A nanobody against a bacterial ClpS domain protein

The surface this nanobody covers is a pair of neighbouring helices and an adjoining loop on a bacterial adaptor protein containing a ClpS core domain, together with the chain's N-terminal stretch. The structures and changes in binding described here all come from computation, not experiment.

Target sequence: MLAQAAAPPPGQLAPEEVVDVGTGGGEGSKVFLFNCECHSFEEVISQLLKAVPGMIRPLAEKLAWRVHTQGLAEVFRGSASECDRVAKVLGETGLIVQVL

Starting nanobody: EVQLVESGGGLVQPGGSLRLSCAASGFTFSNVFMSWVRQAPGKGLEWVSYISSSGYFINYADSVKGRFTISRDNSKNTLYLQMNSLRAEDTASYYCARLGNIGSGADVWGQGTLVTVSS

The two are predicted to dock like this:
């Protein structure tokens, strides 16, 4: 099973090895994208480009890689209503998203 | 038929260079992340490098940074690995691999090409 033995390197974000789930207390809301093993890289990248204002392909590729290696990535920050709109568009294809 | 075929391996002296190629067929090459993985004789698999579908986002294992360069030509459905300043510890079979769904490991592998770095 070569695929299981050849895991990509951890794209470890320094302090984010354990995601501290902040429960409130911040400015605005955040949208997190989670891995589900049911979408290709291109599907994730395309939906990020569609959903997130100002998203560019290099960043979308980096975020998709982060989801792949870390299990999740923060993909947007904004007001609660902006985050709800972003999360709705991301979720249209079945991506697993959460607004926090 | 989905297929990856590596080429360019061979015998080279320490300090030398080689360029590996991986020809892809049977899928939309420009839509996938690709990787090089190597396996030294009697050892486990070691990830070497990956490259995003556009070629913009690239990363390397620490053991090869500054010596190896991954690239791709989406118009030719080909992945490359330029290996410079080769060392004996780079001796391995080098595999081209396609990354599958996000969160999963590689789902298509080539047959491998042997690189031997020896006096």
């Amino acid at each position: 099973m070569l695929a299981q033995a050849a895991a990509p390197p951890p794209g470890q974000l320094a302090p984010e090895e354990v995601v501290d789930v902040g429960t409130g207390g911040g400015e605005g809301s955040k949208v997190f994208l989670f891995n589900c093993e049911c979408h290709s890289f291109e599907e994730v990248i395309s939906q990020l480009l569609k959903a997130v204002p100002g998203m560019i392909r290099p960043l979308a590729e980096k975020l998709a890689w982060r989801v792949h290696t870390q299990g999740l990535a923060e993909v947007f920050r904004g007001s609660a209503s902006e985050c709800d709109r972003v999360a709705k568009v991301l979720g249209e294809t079945g991506l697993i998203v959460q607004v926090l | 038929e989905v297929q990856l075929v590596e080429s360019g391996g061979g015998l080279v002296q320490p300090g030398g260079s080689l360029r590996l190629s991986c020809a892809a067929s049977g899928f939309t090459f420009s839509n996938v992340f690709m990787s090089w993985v190597r396996q030294a004789p009697g050892k486990g698999l070691e990830w070497v490098s990956y490259i995003s579908s556009s070629g913009y986002f690239i990363n390397y294992a620490d053991s090869v940074k500054g010596r190896f360069t991954i690239s791709r030509d989406n118009s030719k459905n080909t992945l490359y690995l330029q290996m410079n300043s080769l060392r004996a510890e780079d001796t391995a079979s080098y595999y081209c691999a396609r990354l599958g769904n996000i969160g999963s490991g590689a789902d298509v592998w080539g047959q491998g090409t042997l690189v031997t770095v020896s006096s």

Numbering runs sequentially along each chain, without an antibody scheme. The binder's CDR1 and CDR2 loops face the target helices around Phe41, Glu61 and Trp65, CDR3 reaches toward Glu37 and His68, and the framework meets the N-terminus. Every substitution is in the binder and is made on the best design so far.

The first variant changes serine 54 to glutamine in CDR2, where the serine hydrogen-bonds to target Glu61 through both side chain and backbone. In this mutant, predicted binding is preserved, and the starting design stays. Glutamine keeps the backbone bond and leans against target Arg57, so the hydroxyl seems dispensable.

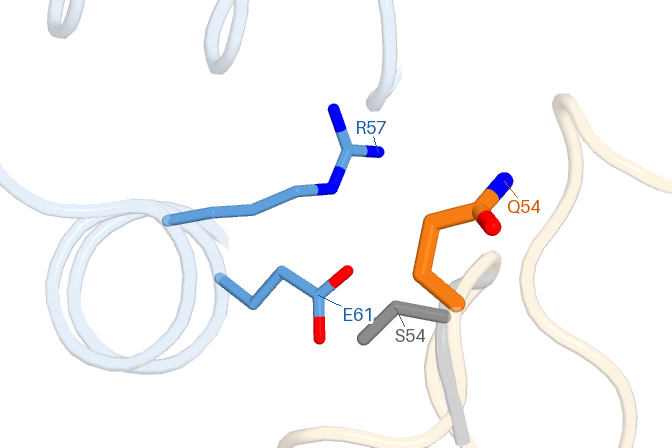
Serine 54 to glutamine beside target Arg57 and Glu61, with the old side chain gray, the new one orange and target residues blue. Each close-up shows one of several predicted models, with close polar atoms joined by dashes; a bond that most other predictions lack is treated as absent in the text.

At the same position facing target Glu61, the next substitution is serine 54 to aspartate. I'd call this a loser for predicted binding. The variant has no reliable placement on the target, but a likely cause is repulsion between the new carboxylate and that of Glu61.

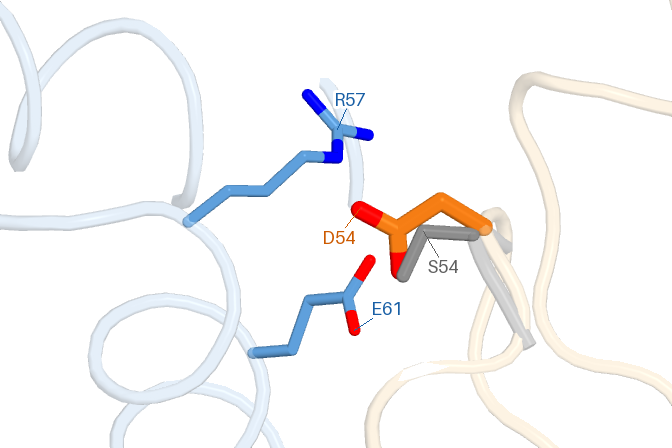
Serine 54 to aspartate, overlaid on the earlier pose, with target Arg57 and Glu61.

Valine 32 to tyrosine in CDR1 comes with glycine 100 to lysine in CDR3. The valine has no persistent target contact, and the glycine only grazes target Phe41. The pair is computed to be about equivalent to the best design so far and is not kept. Tyrosine also stays out of the interface, while the lysine backbone bonds to that of Phe41, with no evident net benefit.

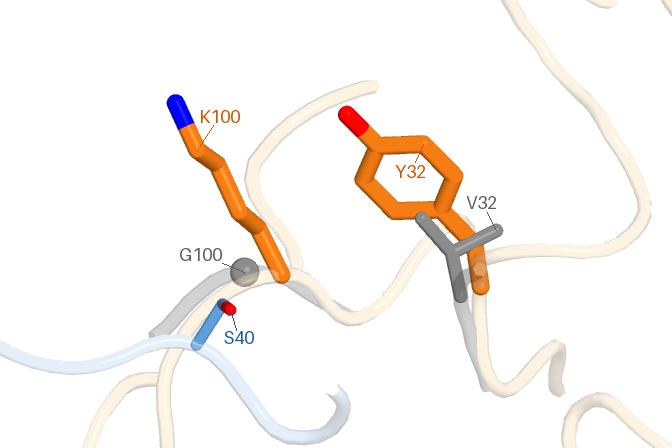
Glycine 100 to lysine and valine 32 to tyrosine, with target Ser40.

Next is phenylalanine 33 to proline in CDR1, removing a ring that lies against target Phe41, Ile45, Glu61 and Trp65. With this substitution the complex is expected to form more readily, and proline is carried forward. It touches only Phe41, but binder Ser35 gains a hydrogen bond to the backbone of target Ala6, and the framework adds contacts with target Ala5 and Ala7. Perhaps the smaller, stiffer residue lets the whole nanobody seat better.

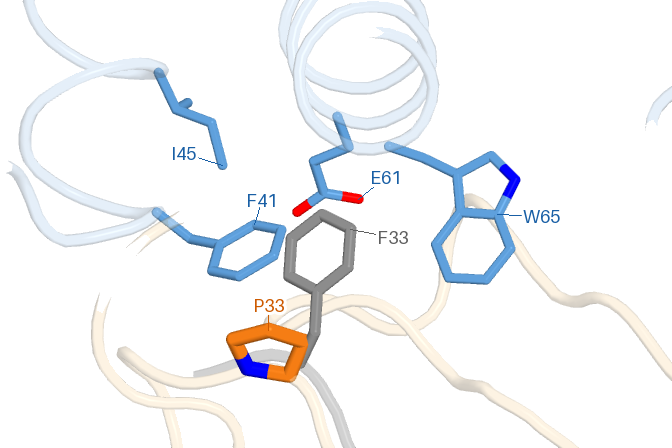
Phenylalanine 33 to proline, with target Phe41, Ile45, Glu61 and Trp65.

Tyrosine 50 to tryptophan in CDR2 is paired with asparagine 101 to histidine in CDR3. The tyrosine rests on target Trp65; the asparagine bonds to the backbone of target Glu37 and touches His39. Predicted affinity declines, and the pair is dropped. Tryptophan reaches Phe41 as well as Trp65, while histidine keeps only the His39 contact. Crowding or the lost hydrogen bond could be responsible, and this variant cannot separate them.

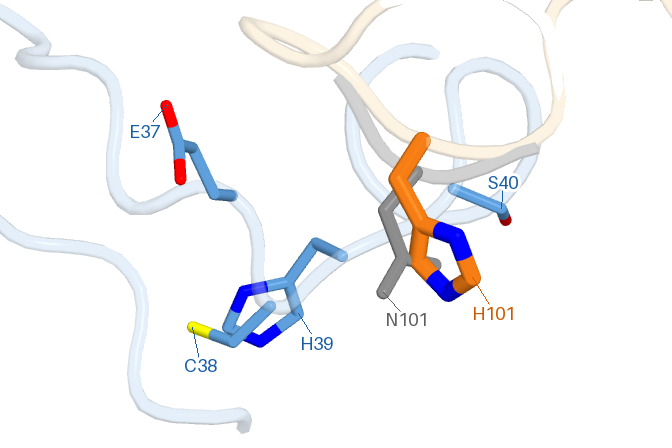
Asparagine 101 to histidine, with target Glu37, Cys38, His39 and Ser40.

Serine 53 to histidine replaces a CDR2 residue that hydrogen-bonds to target Arg57 and Glu61. According to the prediction, this variant binds far worse than the best design so far. No convincing complex emerges. I suspect the ring cannot fit where a small hydroxyl bridges these oppositely charged side chains.

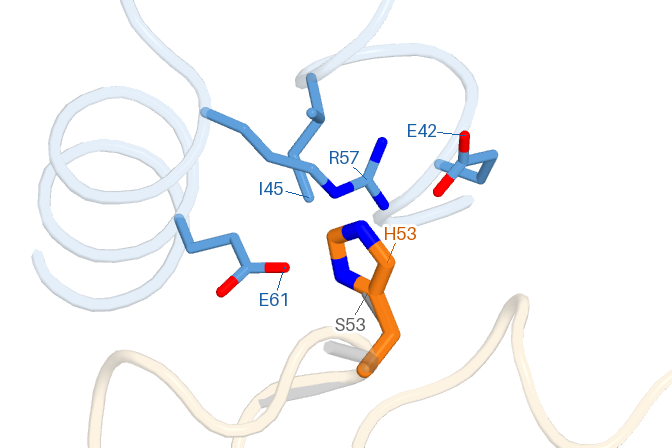
Serine 53 to histidine, overlaid on the earlier pose, with target Glu42, Ile45, Arg57 and Glu61.

Serine 104 to glutamine lengthens a CDR3 side chain that just brushes target Glu37 and His68. Modelled binding is essentially preserved, and serine stays. Glutamine lies along Glu37 and bonds to its backbone, but such a bond at the rim may do little more than replace one to water.

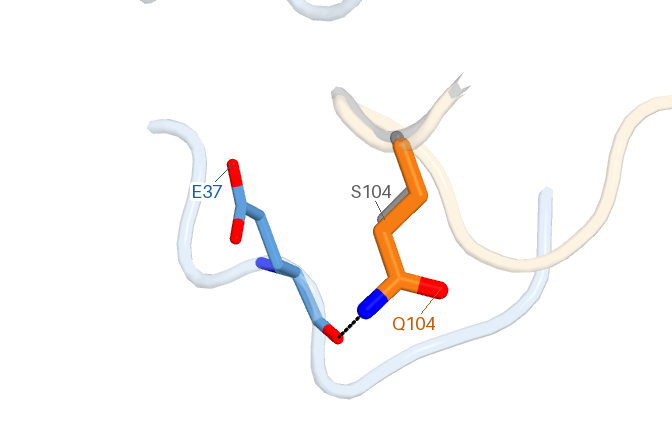
Serine 104 to glutamine, with target Glu37.

Asparagine 31 to serine, at a CDR1 position now only lightly touching target Glu42, comes with serine 54 to glycine, beside target Glu61. I'd call the pair neutral for predicted binding, and it is not adopted. The new serine sits against Glu42, and glycine retains the backbone bond to Glu61, which may be the contact that matters there.

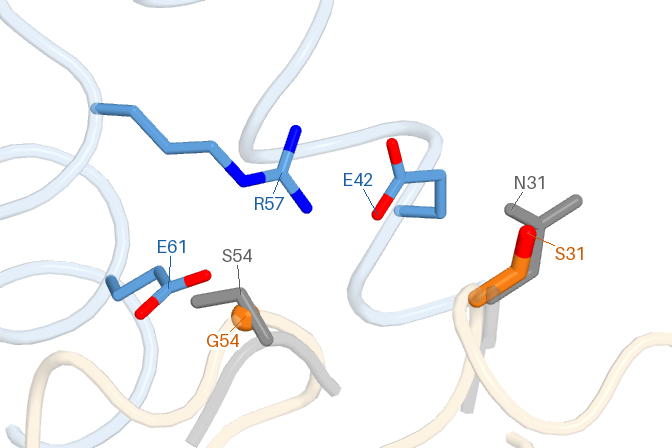
Serine 54 to glycine and asparagine 31 to serine, with target Glu42, Arg57 and Glu61.

Another variant combines serine 52 to phenylalanine in CDR2 with isoleucine 102 to glutamate in CDR3. The serine hydrogen-bonds to target Glu61. The isoleucine nestles among target Phe41, Val44, Ala64, Val67 and His68, with its backbone bonded to that of His39. Against the best design so far, computed binding is far worse. There is no dependable pose, and either change could be the cause: one removes a hydrogen-bond donor, and the other would bury a charge in a largely hydrophobic pocket.

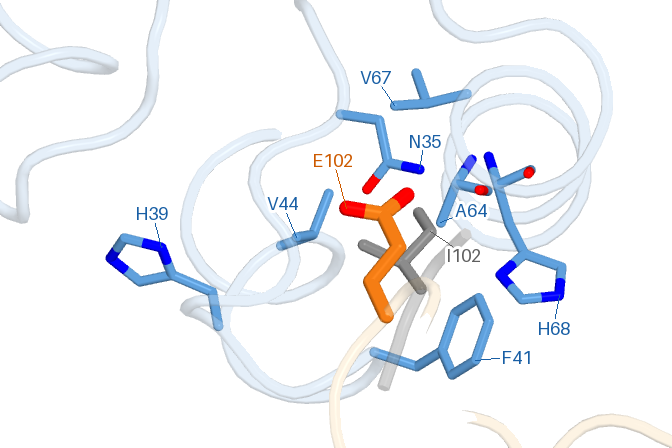
Isoleucine 102 to glutamate, with target Asn35, His39, Phe41, Val44, Ala64, Val67 and His68.

Serine 54 to glycine is then tried alone, removing the hydroxyl that bonds to target Glu61. The complex is expected to form about as readily, so the design is unchanged. The backbone bond again survives, supporting the idea that this position needs no side chain.

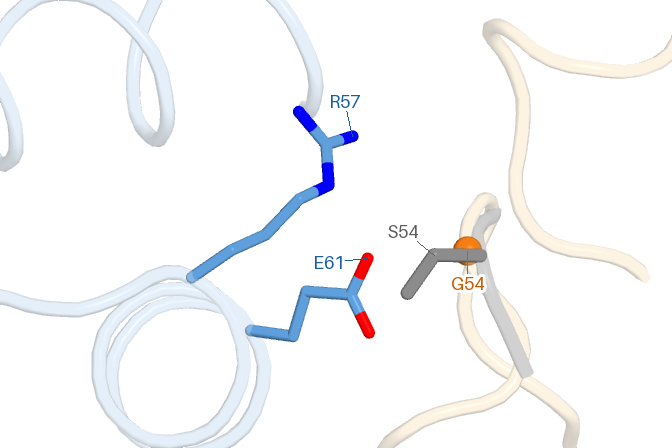
Serine 54 to glycine, with target Arg57 and Glu61.

Isoleucine 102 to proline alters the residue that fills the target pocket and pairs with the His39 backbone. Predicted affinity falls below that of the best design so far. Proline touches target Ser40, Phe41 and His68 but loses Val44, Ala64, Val67 and the backbone bond. It is probably too short for the pocket, and it has no amide hydrogen to donate.

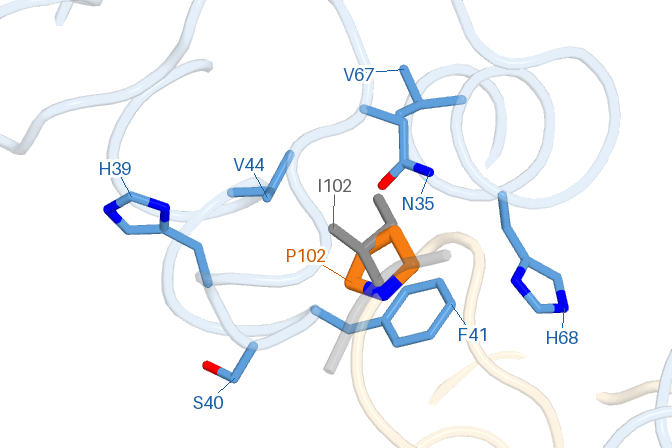
Isoleucine 102 to proline, with target Asn35, His39, Ser40, Phe41, Val44, Val67 and His68.

Next door, glycine 103 to asparagine changes a residue whose backbone hydrogen-bonds to target His68. The prediction has this variant binding worse, so glycine stays. Asparagine meets target Asn35 and Glu37, the His68 bond passes to binder Ile102, and binder Asn101 loses its packing against Glu37 and His39. The added side chain seems to push the loop out of its preferred fit.

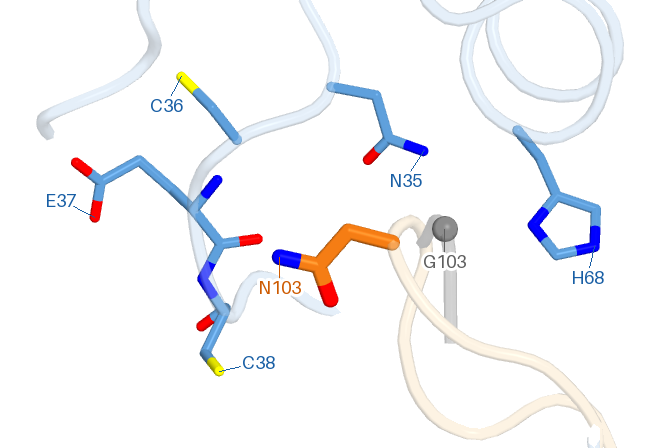
Glycine 103 to asparagine, with target Asn35, Cys36, Glu37, Cys38 and His68.

Serine 35 to valine in CDR1 and asparagine 101 to valine replace residues that bond to the target backbone, at Ala6 and Glu37 respectively. Predicted binding is preserved, and neither is kept. Both bonds disappear; binder Val35 only skims Ala6, while Val101 lies against Glu37 and Cys38. Either the bonds are worth little or new packing, including binder Leu99 against target Phe41 and His68, makes up for them.

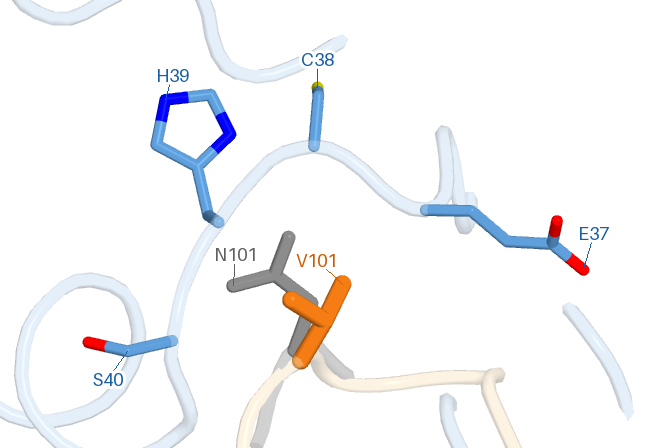
Asparagine 101 to valine, with target Glu37, Cys38, His39 and Ser40.

Serine 52 to asparagine comes with serine 53 to alanine. Both serines bond to target Glu61, and the latter also to Arg57. I'd call this a heavy loser for predicted binding. The model finds no trustworthy arrangement. Losing neighbouring hydroxyls plausibly dismantles the network around Glu61, though I cannot divide the effect between them.

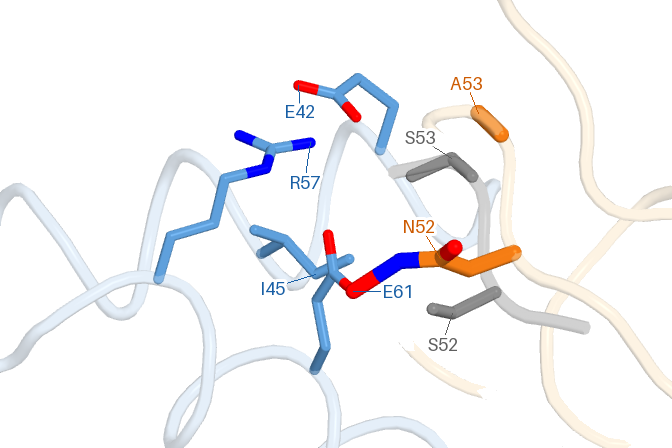
Serine 52 to asparagine and serine 53 to alanine, with target Glu42, Ile45, Arg57 and Glu61.

Asparagine 101 to histidine now appears alone, at the position touching target Glu37 and His39. It is computed to be about equivalent to the best design so far and is set aside. Histidine again keeps only the His39 contact, so the Glu37 bond looks expendable. The earlier decline therefore points to tryptophan at binder position 50, alone or in combination.

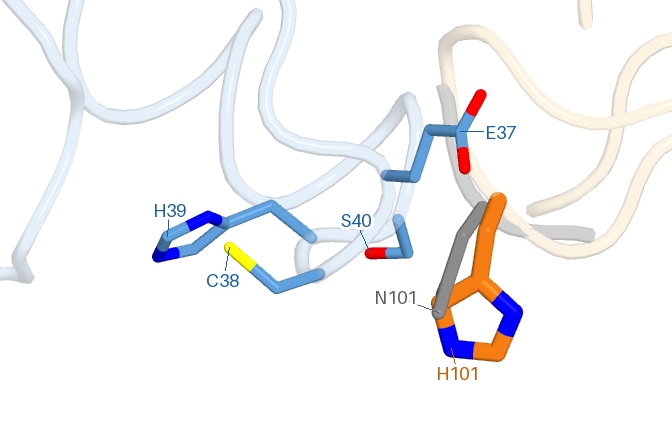
Asparagine 101 to histidine, with target Glu37, Cys38, His39 and Ser40.

Phenylalanine 57 to tryptophan in CDR2 is paired with leucine 99 to arginine in CDR3. The phenylalanine lies against target Glu61, Lys62 and Trp65, and the leucine has only glancing contact with target Ala6, Phe41 and His68. The complex is expected to form less readily, and both are discarded. Tryptophan keeps the same partners, arginine meets Phe41 and bonds to His68, and binder Ser35 loses its bond to Ala6. These contacts do not clearly explain the decline.

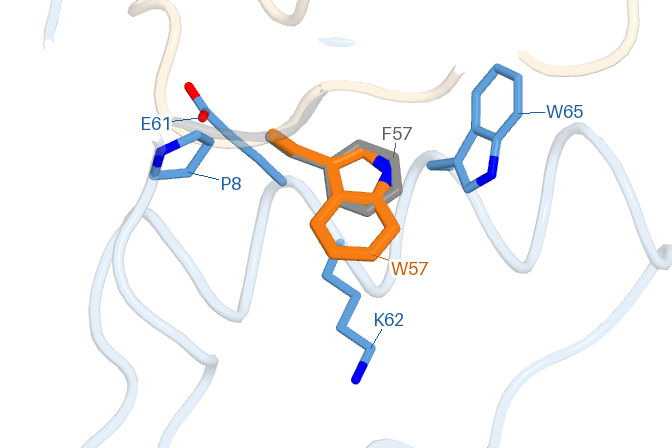
Phenylalanine 57 to tryptophan, with the old binder overlaid on the new pose, beside target Pro8, Glu61, Lys62 and Trp65.

Serine 52 to leucine, at the hydroxyl bonded to target Glu61, comes with leucine 99 to serine, near target Phe41. Predicted affinity drops steeply, and the best design so far stands. No credible pose is obtained. Every variant replacing binder Ser52 has fared this way, which casts suspicion on that position, although each carries a second substitution.

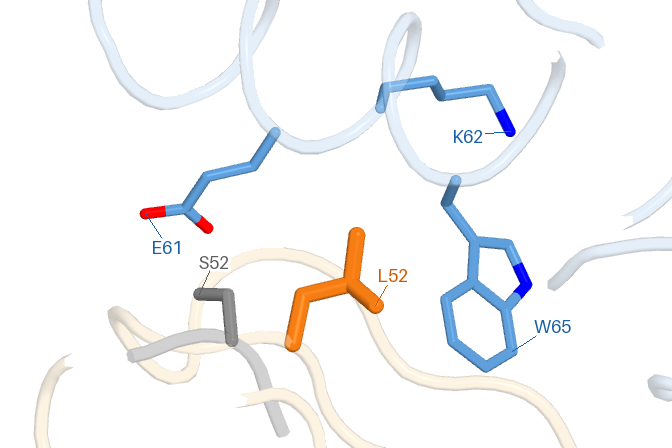
Serine 52 to leucine, with target Glu61, Lys62 and Trp65.

Phenylalanine 57 to glutamine removes the ring lying against target Glu61, Lys62 and Trp65. According to the prediction, the variant binds better, and it becomes the best design so far. Glutamine keeps these neighbours, and binder Asn59 gains a hydrogen bond to Trp65. A slim polar side chain may suit this partly charged patch and leave room for Asn59 to approach.

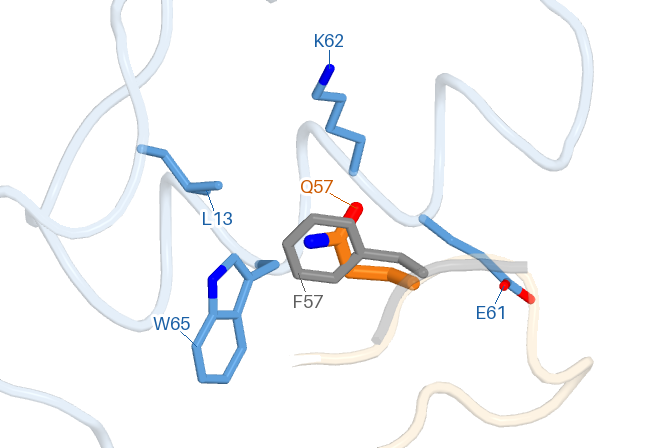
Phenylalanine 57 to glutamine, with target Leu13, Glu61, Lys62 and Trp65.

Asparagine 101 to arginine is combined with serine 104 to alanine. The asparagine bonds to the backbone of target Glu37 and touches Cys38 and His39, while the serine grazes Glu37 and His68. Predicted binding is enhanced, and both are kept. Arginine bonds to the Cys38 backbone and rests on His39; alanine makes only light contacts. Positive charge near Glu37 may help, but no salt bridge is seen, and neither substitution is tested alone.

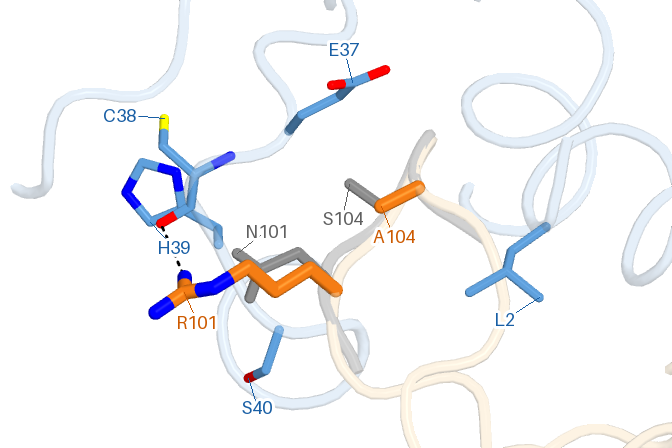
Asparagine 101 to arginine and serine 104 to alanine, with target Leu2, Glu37, Cys38, His39 and Ser40.

This is the best design overall, carrying Pro33, Gln57, Arg101 and Ala104. It is predicted to bind far better than the starting nanobody, with moderate confidence in the modelled interface.

Final nanobody: EVQLVESGGGLVQPGGSLRLSCAASGFTFSNVPMSWVRQAPGKGLEWVSYISSSGYQINYADSVKGRFTISRDNSKNTLYLQMNSLRAEDTASYYCARLGRIGAGADVWGQGTLVTVSS

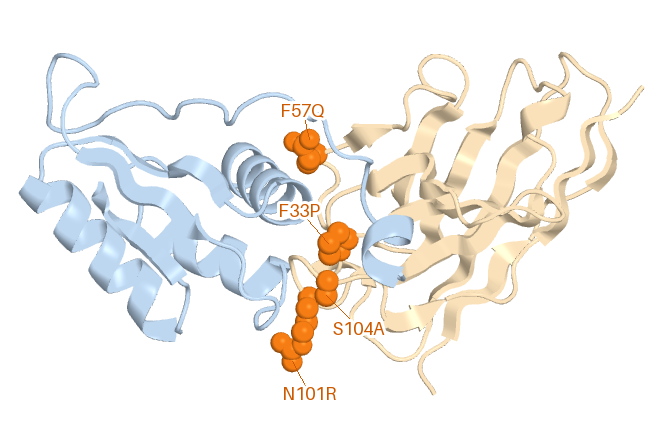
The final complex, with the target pale blue, the binder pale orange and side chains that differ from the start as orange spheres.

For this target, the predictions favor a binder anchored at a polar site and a hydrophobic one. Target Arg57 and Glu61 appear to want small hydroxyls at binder positions 52 and 53, while position 54 accepts serine, glycine or glutamine. The target pocket between Phe41 and His68 suits isoleucine at 102, with its backbone bonded to His39 and glycine following at 103.

Around target Phe41 and Trp65, the predictions prefer proline at binder position 33 and glutamine at 57 to phenylalanine, and support keeping tyrosine at 50. Positions 101 and 104 are tolerant, with arginine and alanine the best pair tried. They argue against an acid at 54, bulk at 53, proline at 102 and asparagine at 103, and, on the evidence of paired substitutions only, against replacing Ser52 or putting a charge in the pocket.